# Design review: a minibinder against an AlpA family transcriptional regulator

The target is an AlpA family transcriptional regulator from Sutterellaceae.

Target sequence: MDNTTLLMDQAAVAAFMGISVTTFKHRRYSDKTRFPKPVEGLSAKLYWKREDIRKYVDGLGYLTEAAGQQTTTEPKSA

Starting binder: SKNLEIANYVDFLIKDAKREGDVKNAEDDAKYIAGMLSNPELIKIAEEIIRVAIKAKKEGSKKLKKEVIKLMEKLARKLKKLAAQ

Modelled complex:
Amino acid sequence: MDNTTLLMDQAAVAAFMGISVTTFKHRRYSDKTRFPKPVEGLSAKLYWKREDIRKYVDGLGYLTEAAGQQTTTEPKSA
Amino acid sequence: SKNLEIANYVDFLIKDAKREGDVKNAEDDAKYIAGMLSNPELIKIAEEIIRVAIKAKKEGSKKLKKEVIKLMEKLARKLKKLAAQ
């Protein structure tokens, strides 16, 4: 079992995120300032670090009124 | 404008397709784009992209893959033309 896969191409990133490749491409386009940058110089094909994608997903917001915080349906626990 | 934003997204998709050397996701991308369009002539272009992309995938044809890219470029050009009006 290969637990050391560190780089993902576009299809692998979409599968890892549990979304379609189309959704992935649109997210990358629409959220370009926040979306992780692909690694440089590996090839003409784009690759992303697995860790960066996970951190990106961790930082996504929820459908709530959380003020400056991103939480699951519970806007603030304070 | 909406047409310009869609054109820029199509350009982004063309750039990706050229870098990847394939059009494996062009069918789904074109369906997404078609849902954003209101102009019937542009929708017909998106539908043509869908049809050629399906055929390119089934046949593995480099010629059809290039045709998909050319149709996407046509769509982007027409969207930009409408945005300039």

All structures and binding effects described here are computed, and none is measured.

## Step 1

Binder Phe12 goes to Gly and Asp16 to Glu, both in helix 1. Phe12 rests against target Lys25, Arg28 and Tyr29, and Asp16 forms a salt bridge with that arginine. This form is predicted to perform worse than the starting design, which remains the template, the best design so far. No reliable pose emerges. Glycine removes packing surface and tends to loosen helices, though either swap could be responsible.

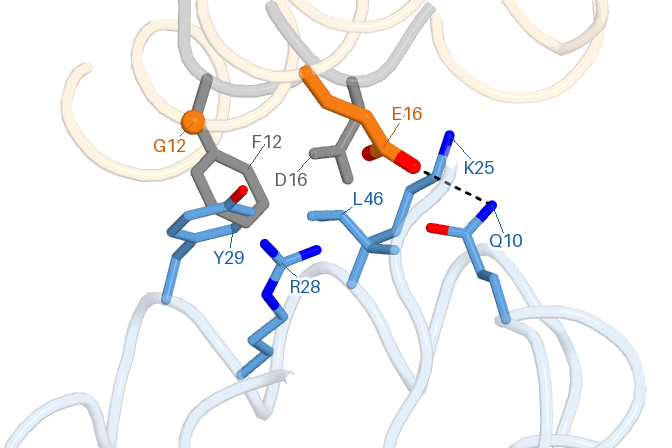
Phe12 to Gly and Asp16 to Glu, with old side chains gray, new ones orange, and target Gln10, Lys25, Arg28, Tyr29 and Leu46 blue. Here and below, any dashes link polar atoms that lie close in one sampled model; the text counts only contacts that most of the models share.

## Step 2

Binder Tyr9, which lies against target His26 and Tyr29, becomes Phe. Binder Asn25 in helix 2, which touches target Val21 and hydrogen-bonds to Thr22, becomes Glu. The computed call is weakened binding relative to the template. The variant cannot be placed with confidence, so contacts do not separate the lost hydroxyl from the added charge.

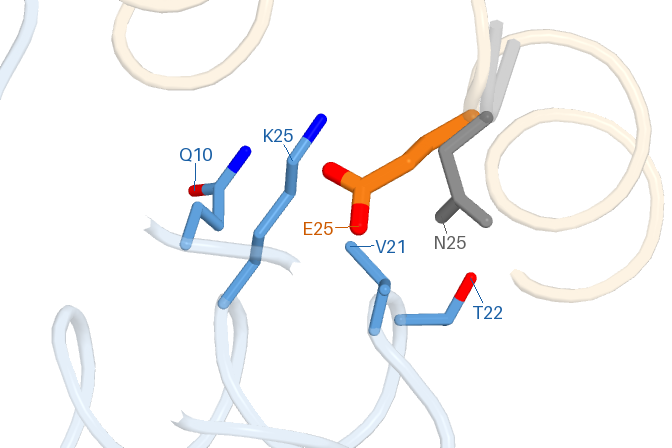
Asn25 to Glu, overlaid on the earlier pose, with target Gln10, Val21, Thr22 and Lys25.

## Step 3

The binder swaps are Tyr9 to Gln, Phe12 to Leu, Glu20 to Arg and Asp29 to Ser. The two rings cover target Lys25, His26, Arg28 and Tyr29, Glu20 touches target Lys45, and Asp29 bonds to target Thr22 and Lys25. According to the prediction, this variant binds worse than the template. Its pose is uncertain. Losing aromatic surface and a salt bridge together is a plausible cause.

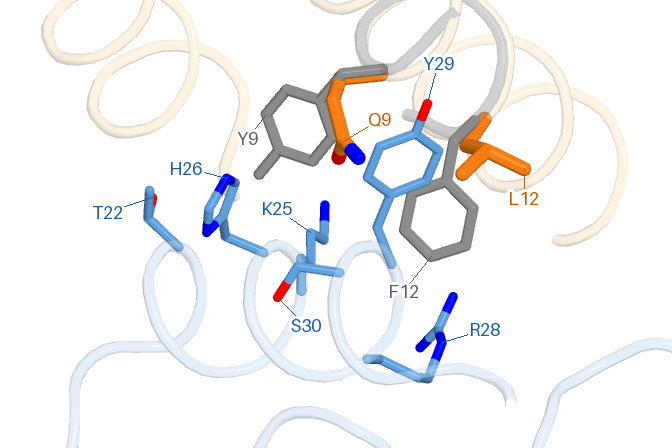
Tyr9 to Gln and Phe12 to Leu, overlaid on the earlier pose, with target Thr22, Lys25, His26, Arg28, Tyr29 and Ser30.

## Step 4

Binder Tyr9 to Phe, beside target His26 and Tyr29, is paired with Leu13 to Lys, where the leucine meets target Lys25. Modelled binding is weaker than that of the template. There is no dependable pose, but a new lysine facing the target's lysine could be repelled.

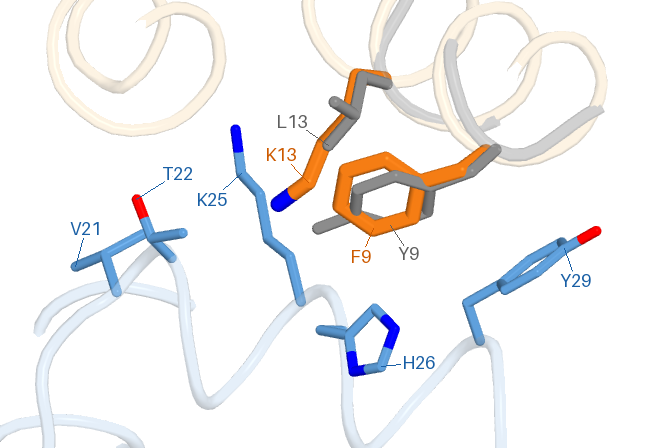
Tyr9 to Phe and Leu13 to Lys, overlaid on the earlier pose, with target Val21, Thr22, Lys25, His26 and Tyr29.

## Step 5

Binder Leu13, in helix 1 against target Lys25, changes to Phe. The variant is expected to bind less tightly than the template. Its placement is unresolved; the ring may be too bulky for the space leucine fills.

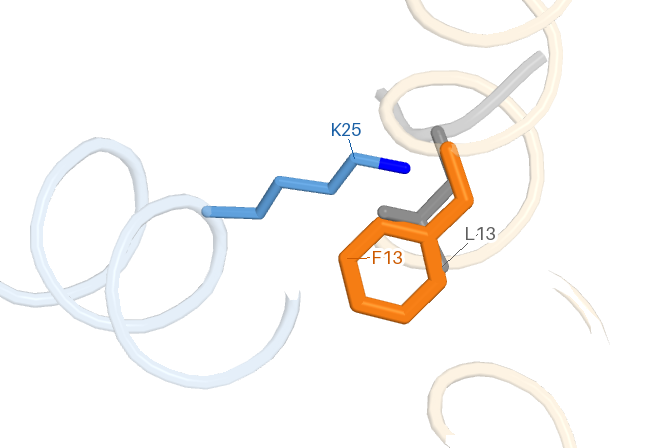
Leu13 to Phe, with target Lys25.

## Step 6

Binder Tyr9 to Phe now comes alone, removing the hydroxyl from the ring that touches target His26 and Tyr29. The binder's predicted hold is stronger, and this becomes the template. Phe9 keeps both neighbours and also reaches target Lys25, suggesting that a plain nonpolar ring settles better here. The losses in steps 2 and 4 therefore point to Asn25 to Glu and Leu13 to Lys.

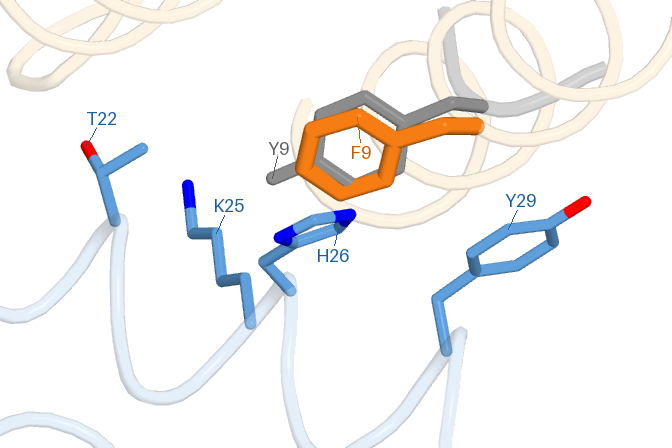
Tyr9 to Phe, with target Thr22, Lys25, His26 and Tyr29.

## Step 7

Binder Asp29 in helix 2 becomes Tyr. The aspartate hydrogen-bonds to target Thr22 and pairs with the charge of target Lys25. This form is predicted to perform worse than the template. No clear pose results, probably because a large neutral ring cannot do the work of a compact carboxylate.

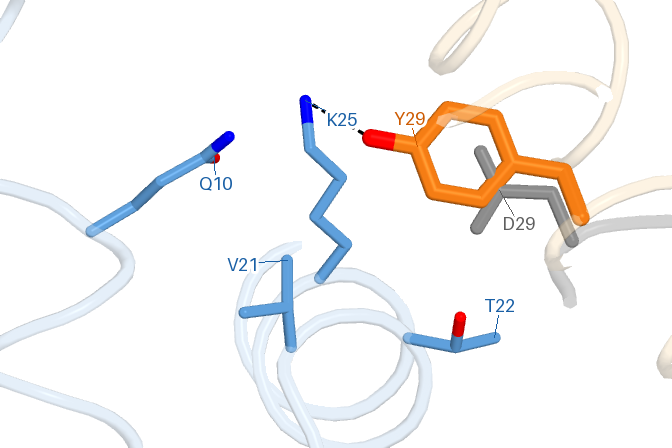
Binder Asp29 to Tyr, with target Gln10, Val21, Thr22 and Lys25.

## Step 8

Binder Glu5 goes to Phe and Phe9 to Asn. Glu5 has a backbone hydrogen bond with target Tyr29, while Phe9 sits against target Lys25, His26 and Tyr29. The computed call is greatly weakened binding relative to the template. The pose is unreliable. Replacing the ring at position 9 with a small amide is a likely cost, though Phe5 may contribute.

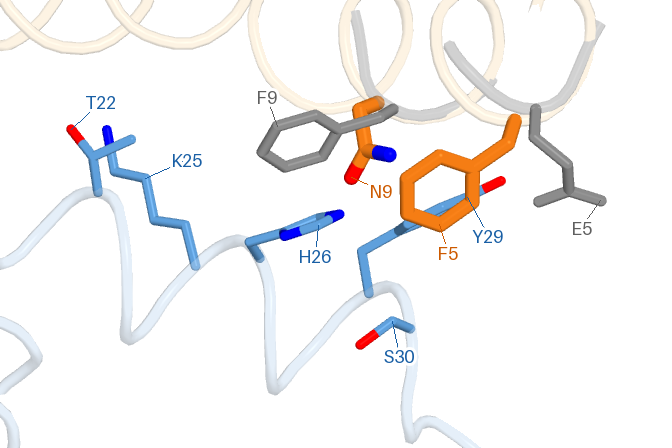
Glu5 to Phe and Phe9 to Asn, overlaid on the earlier pose, with target Thr22, Lys25, His26, Tyr29 and Ser30.

## Step 9

Binder Tyr32 in helix 2 becomes Arg. The tyrosine covers target Thr22 and His26 and hydrogen-bonds to the histidine. The prediction has this variant binding worse than the template. It yields no trustworthy contacts, but a flexible cation may cover this patch poorly on an already basic target face.

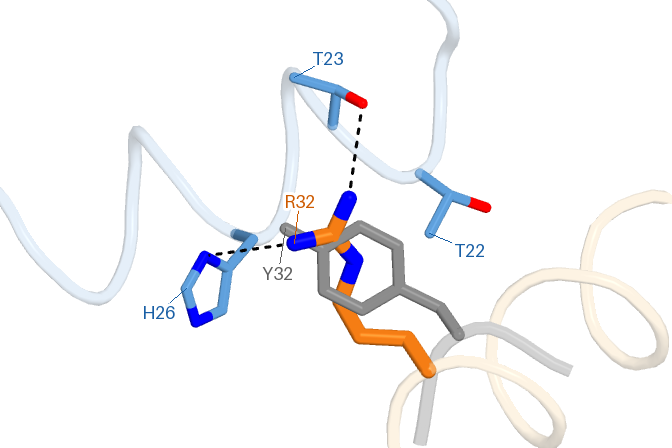
Tyr32 to Arg, with target Thr22, Thr23 and His26.

## Step 10

Binder Asn25, which touches target Val21 and hydrogen-bonds to Thr22, becomes Tyr. Modelled binding is stronger than that of the template, and the swap is carried forward. Tyr25 gives up the hydrogen bond and lies against target Val21 and Lys25. Binder Asp16 also gains a hydrogen bond to target Gln10 and a salt bridge to Lys25. The ring probably helps by covering the valine and the lysine's hydrocarbon stem.

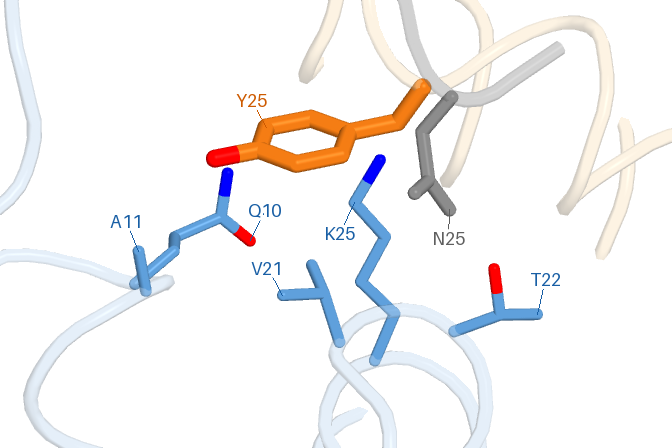
Asn25 to Tyr, with target Gln10, Ala11, Val21, Thr22 and Lys25.

## Step 11

Binder Asn8 goes to Tyr and Asp16 to Lys. Asn8 touches target Tyr29, and Asp16 bonds to target Gln10, Lys25 and Arg28. The variant is expected to bind far less tightly than the template. No convincing pose is found. Charge reversal beside two basic target residues is the likeliest cause, although it is not isolated.

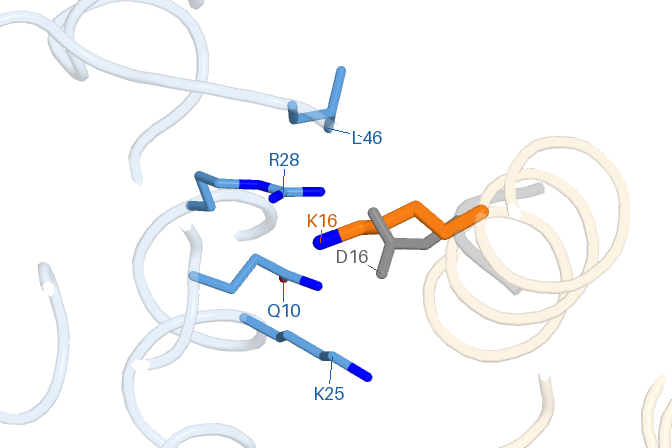
Asp16 to Lys, overlaid on the earlier pose, with target Gln10, Lys25, Arg28 and Leu46.

## Step 12

Binder Glu5 and Lys15, both in helix 1, each become Asp. Glu5 hydrogen-bonds to target Tyr29, while Lys15 has no lasting target contact. The predicted hold is stronger, and both swaps enter the template. Asp5 retains only the backbone hydrogen bond, Asp15 has no steady partner, and binder Asp16 gains packing against target Lys25. These contacts explain little; a more negative binder may simply suit this basic surface.

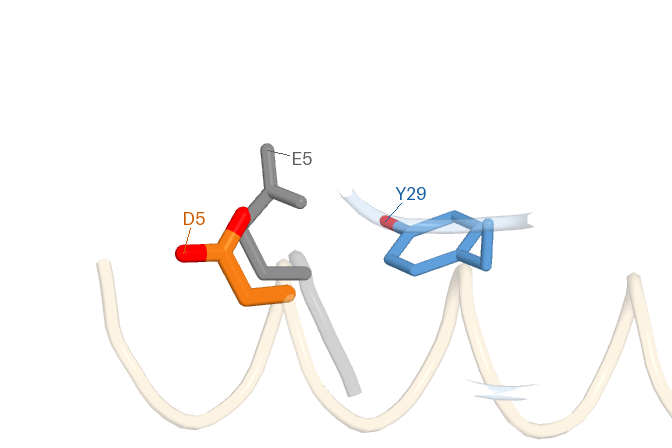
Glu5 to Asp, with target Tyr29.

## Step 13

The binder swaps are Phe9 to Glu, Arg19 to Lys, Glu20 to Ala and Tyr32 to Phe. Phe9 meets target His26 and Tyr29, Arg19 meets target Leu46, Glu20 grazes target Gln10 and Lys45, and Tyr32 engages target Thr22 and His26. This form is predicted to perform far worse than the template. With the pose uncertain, a charge in the nonpolar site at position 9 is only the leading suspect.

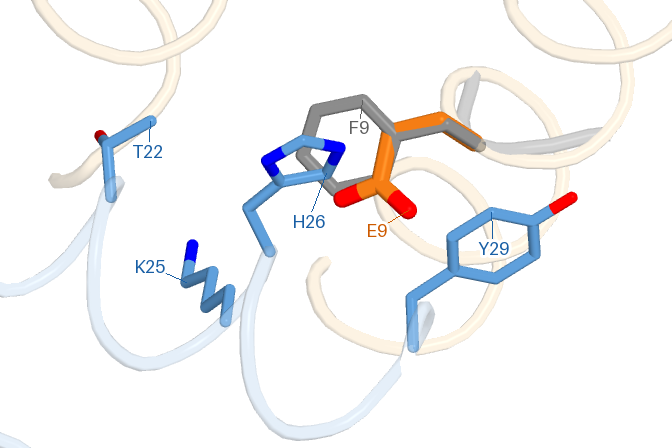
Phe9 to Glu, overlaid on the earlier pose, with target Thr22, Lys25, His26 and Tyr29.

## Step 14

The binder takes Phe12 to Met, Tyr32 to Leu, Ile33 to Val and Pro40 to Lys. Phe12 contacts target Lys25, Arg28 and Tyr29, and Tyr32 contacts target Thr22 and His26. Ile33 in helix 2 and Pro40 in helix 3 have no persistent target partners. The computed call is improved binding, and all four swaps join the template.

Met12 and Leu32 keep their predecessors' packing partners, without the hydrogen bond to target His26. Binder Asp5 now leans on target Tyr29, binder Met36 reaches target His26, and binder Arg19 hydrogen-bonds to the backbone of target Ala44. Binder Asp16 loses target Gln10 and Lys25. Aliphatic side chains may let the helices seat differently, and removing proline may steady helix 3, but no single swap can be credited.

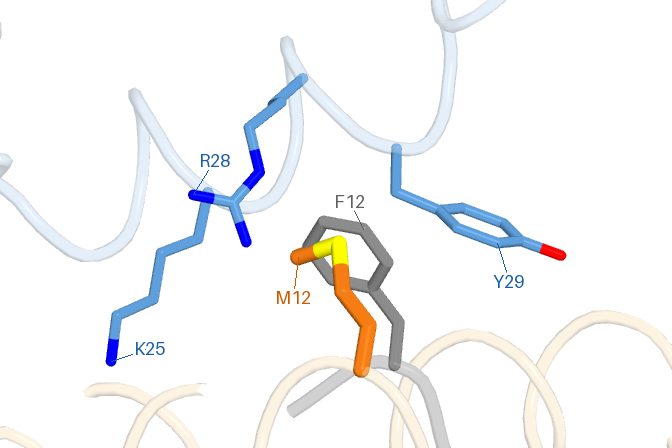
Phe12 to Met, with target Lys25, Arg28 and Tyr29.

## Step 15

Binder Leu13, still against target Lys25, becomes His. According to the prediction, this variant binds far worse than the template. His13 keeps the lysine contact and binder Asp16 regains its own, but binder Tyr25 loses it. Binder Asp5 also loses packing and a hydrogen bond with target Tyr29. A polar ring seems to fit poorly here and disturb the surrounding interface.

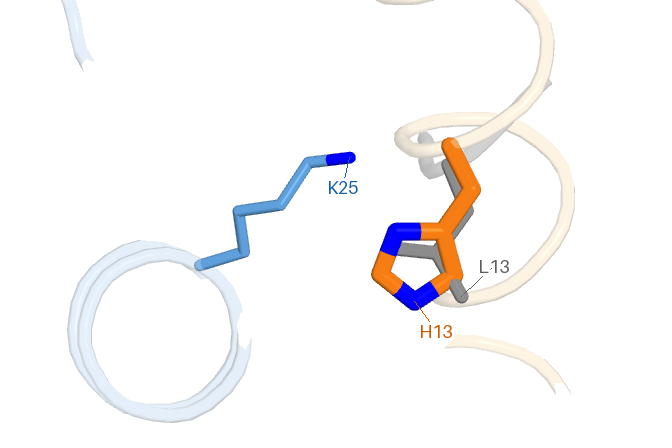
Leu13 to His, with target Lys25.

## Step 16

Binder Asn39, a loop residue without a steady target contact, becomes Asp. Modelled binding is on par with that of the template, and the swap is not kept. Asp39 finds no partner either, so its charge is probably too distant to matter.

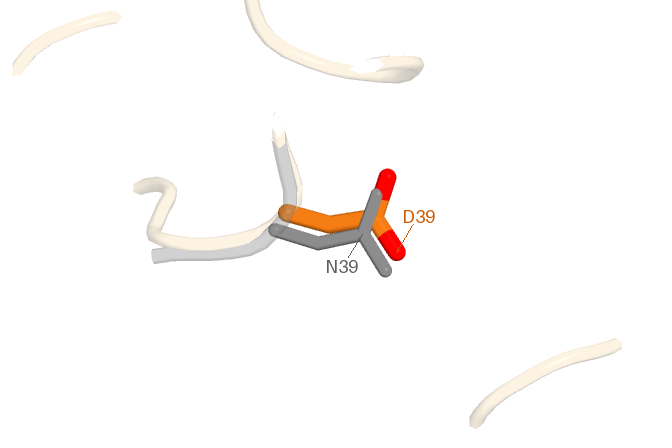
Asn39 to Asp, with no target residue near enough to draw.

## Step 17

Binder Tyr25, which spans target Val21 and Lys25, becomes Met. The variant is expected to bind far less tightly than the template. Met25 touches the valine but misses the lysine, supporting the idea that the ring's value lies in covering both.

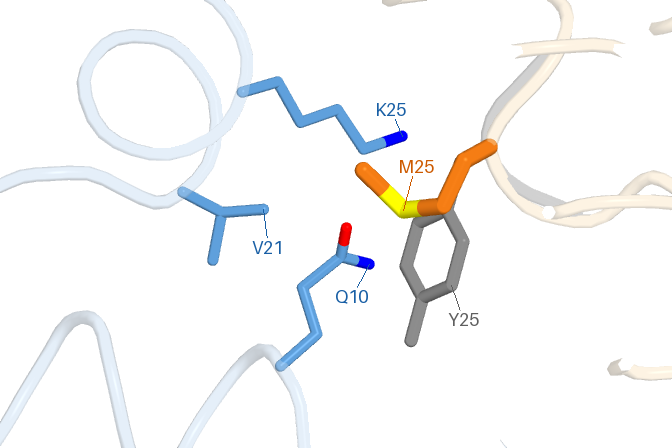
Tyr25 to Met, with the old binder overlaid on the new pose, beside target Gln10, Val21 and Lys25.

## Step 18

The binder swaps are Asp5 to Leu, Phe9 to Met, Asp16 to Gln and Tyr25 to Trp. Asp5 bonds to target Tyr29, Asp16 pairs with target Arg28, and the two rings cover target Val21, Lys25, His26 and Tyr29. The predicted hold is far weaker than the template's, and no pose is well supported. Losing two acids while reshaping two packing sites could explain it; tryptophan cannot be judged separately.

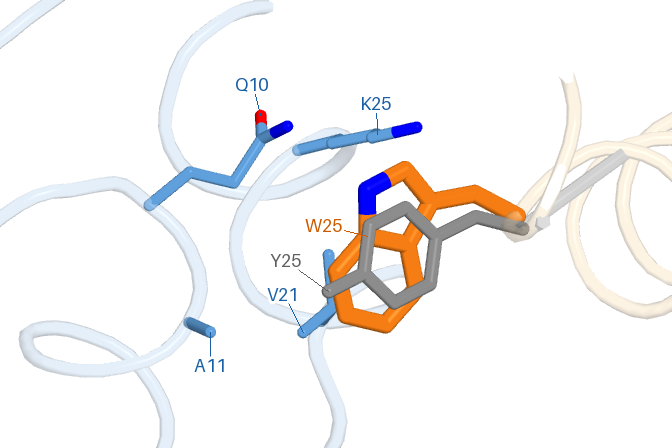
Tyr25 to Trp, overlaid on the earlier pose, with target Gln10, Ala11, Val21 and Lys25.

## Step 19

The binder takes Asp5 to Ser, Leu13 to Phe, Asp28 to Glu and Asp29 to Leu. Asp5 engages target Tyr29, Leu13 meets target Lys25, Asp28 brushes target Thr22, and Asp29 bonds to target Thr22 and Lys25. This form is predicted to perform far worse than the template. Its contacts are unresolved, but steps 5 and 7 suggest that both Phe13 and the loss of Asp29 contribute.

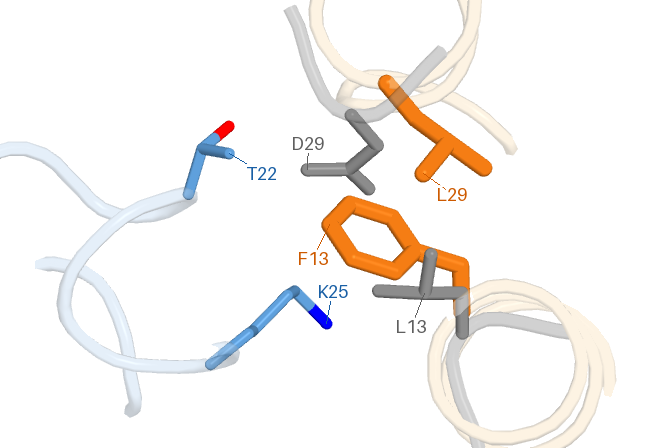
Leu13 to Phe and Asp29 to Leu, with target Thr22 and Lys25.

## The resulting design

The best design is the template from step 14, predicted to bind far better than the start. It carries Glu5 to Asp, Tyr9 to Phe, Phe12 to Met, Lys15 to Asp, Asn25 to Tyr, Tyr32 to Leu, Ile33 to Val and Pro40 to Lys.

Final sequence: SKNLDIANFVDMLIDDAKREGDVKYAEDDAKLVAGMLSNKELIKIAEEIIRVAIKAKKEGSKKLKKEVIKLMEKLARKLKKLAAQ

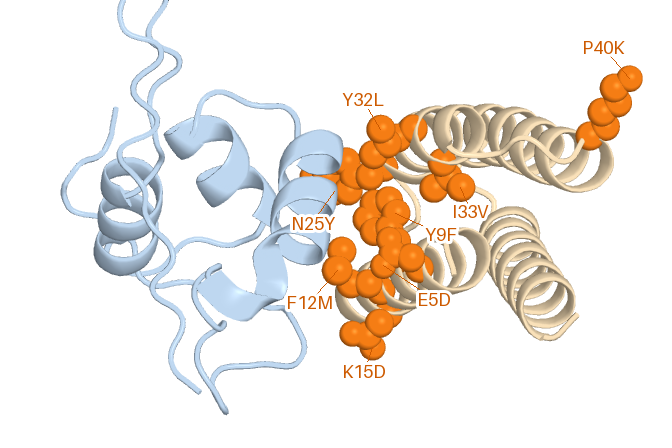
The whole final complex, with the target pale blue, the binder pale orange and side chains that differ from the start as orange spheres.

## What this target wants

The predictions favor nonpolar cover along the target helix from Val21 to Tyr29, especially around Lys25. Single swaps give the clearest support to a plain aromatic ring at binder position 9, leucine at 13 and tyrosine at 25. Binder Met12 and Leu32 extend that cover, though their support comes from a combined change.

They also favor short acids facing the target's charges: binder Asp29 for target Thr22 and Lys25 and, on less direct evidence, binder Asp16 for target Arg28. At the edges, binder Asp5 meets target Tyr29, and binder Arg19 meets the target loop at Ala44 and Leu46.

On the binder, the predictions argue against Phe, His or Lys at 13, Met or Glu at 25, Tyr at 29 and Arg at 32. Polar residues at 9, glycine at 12 and a positive charge at 16 also look best avoided, although each appears only alongside other swaps.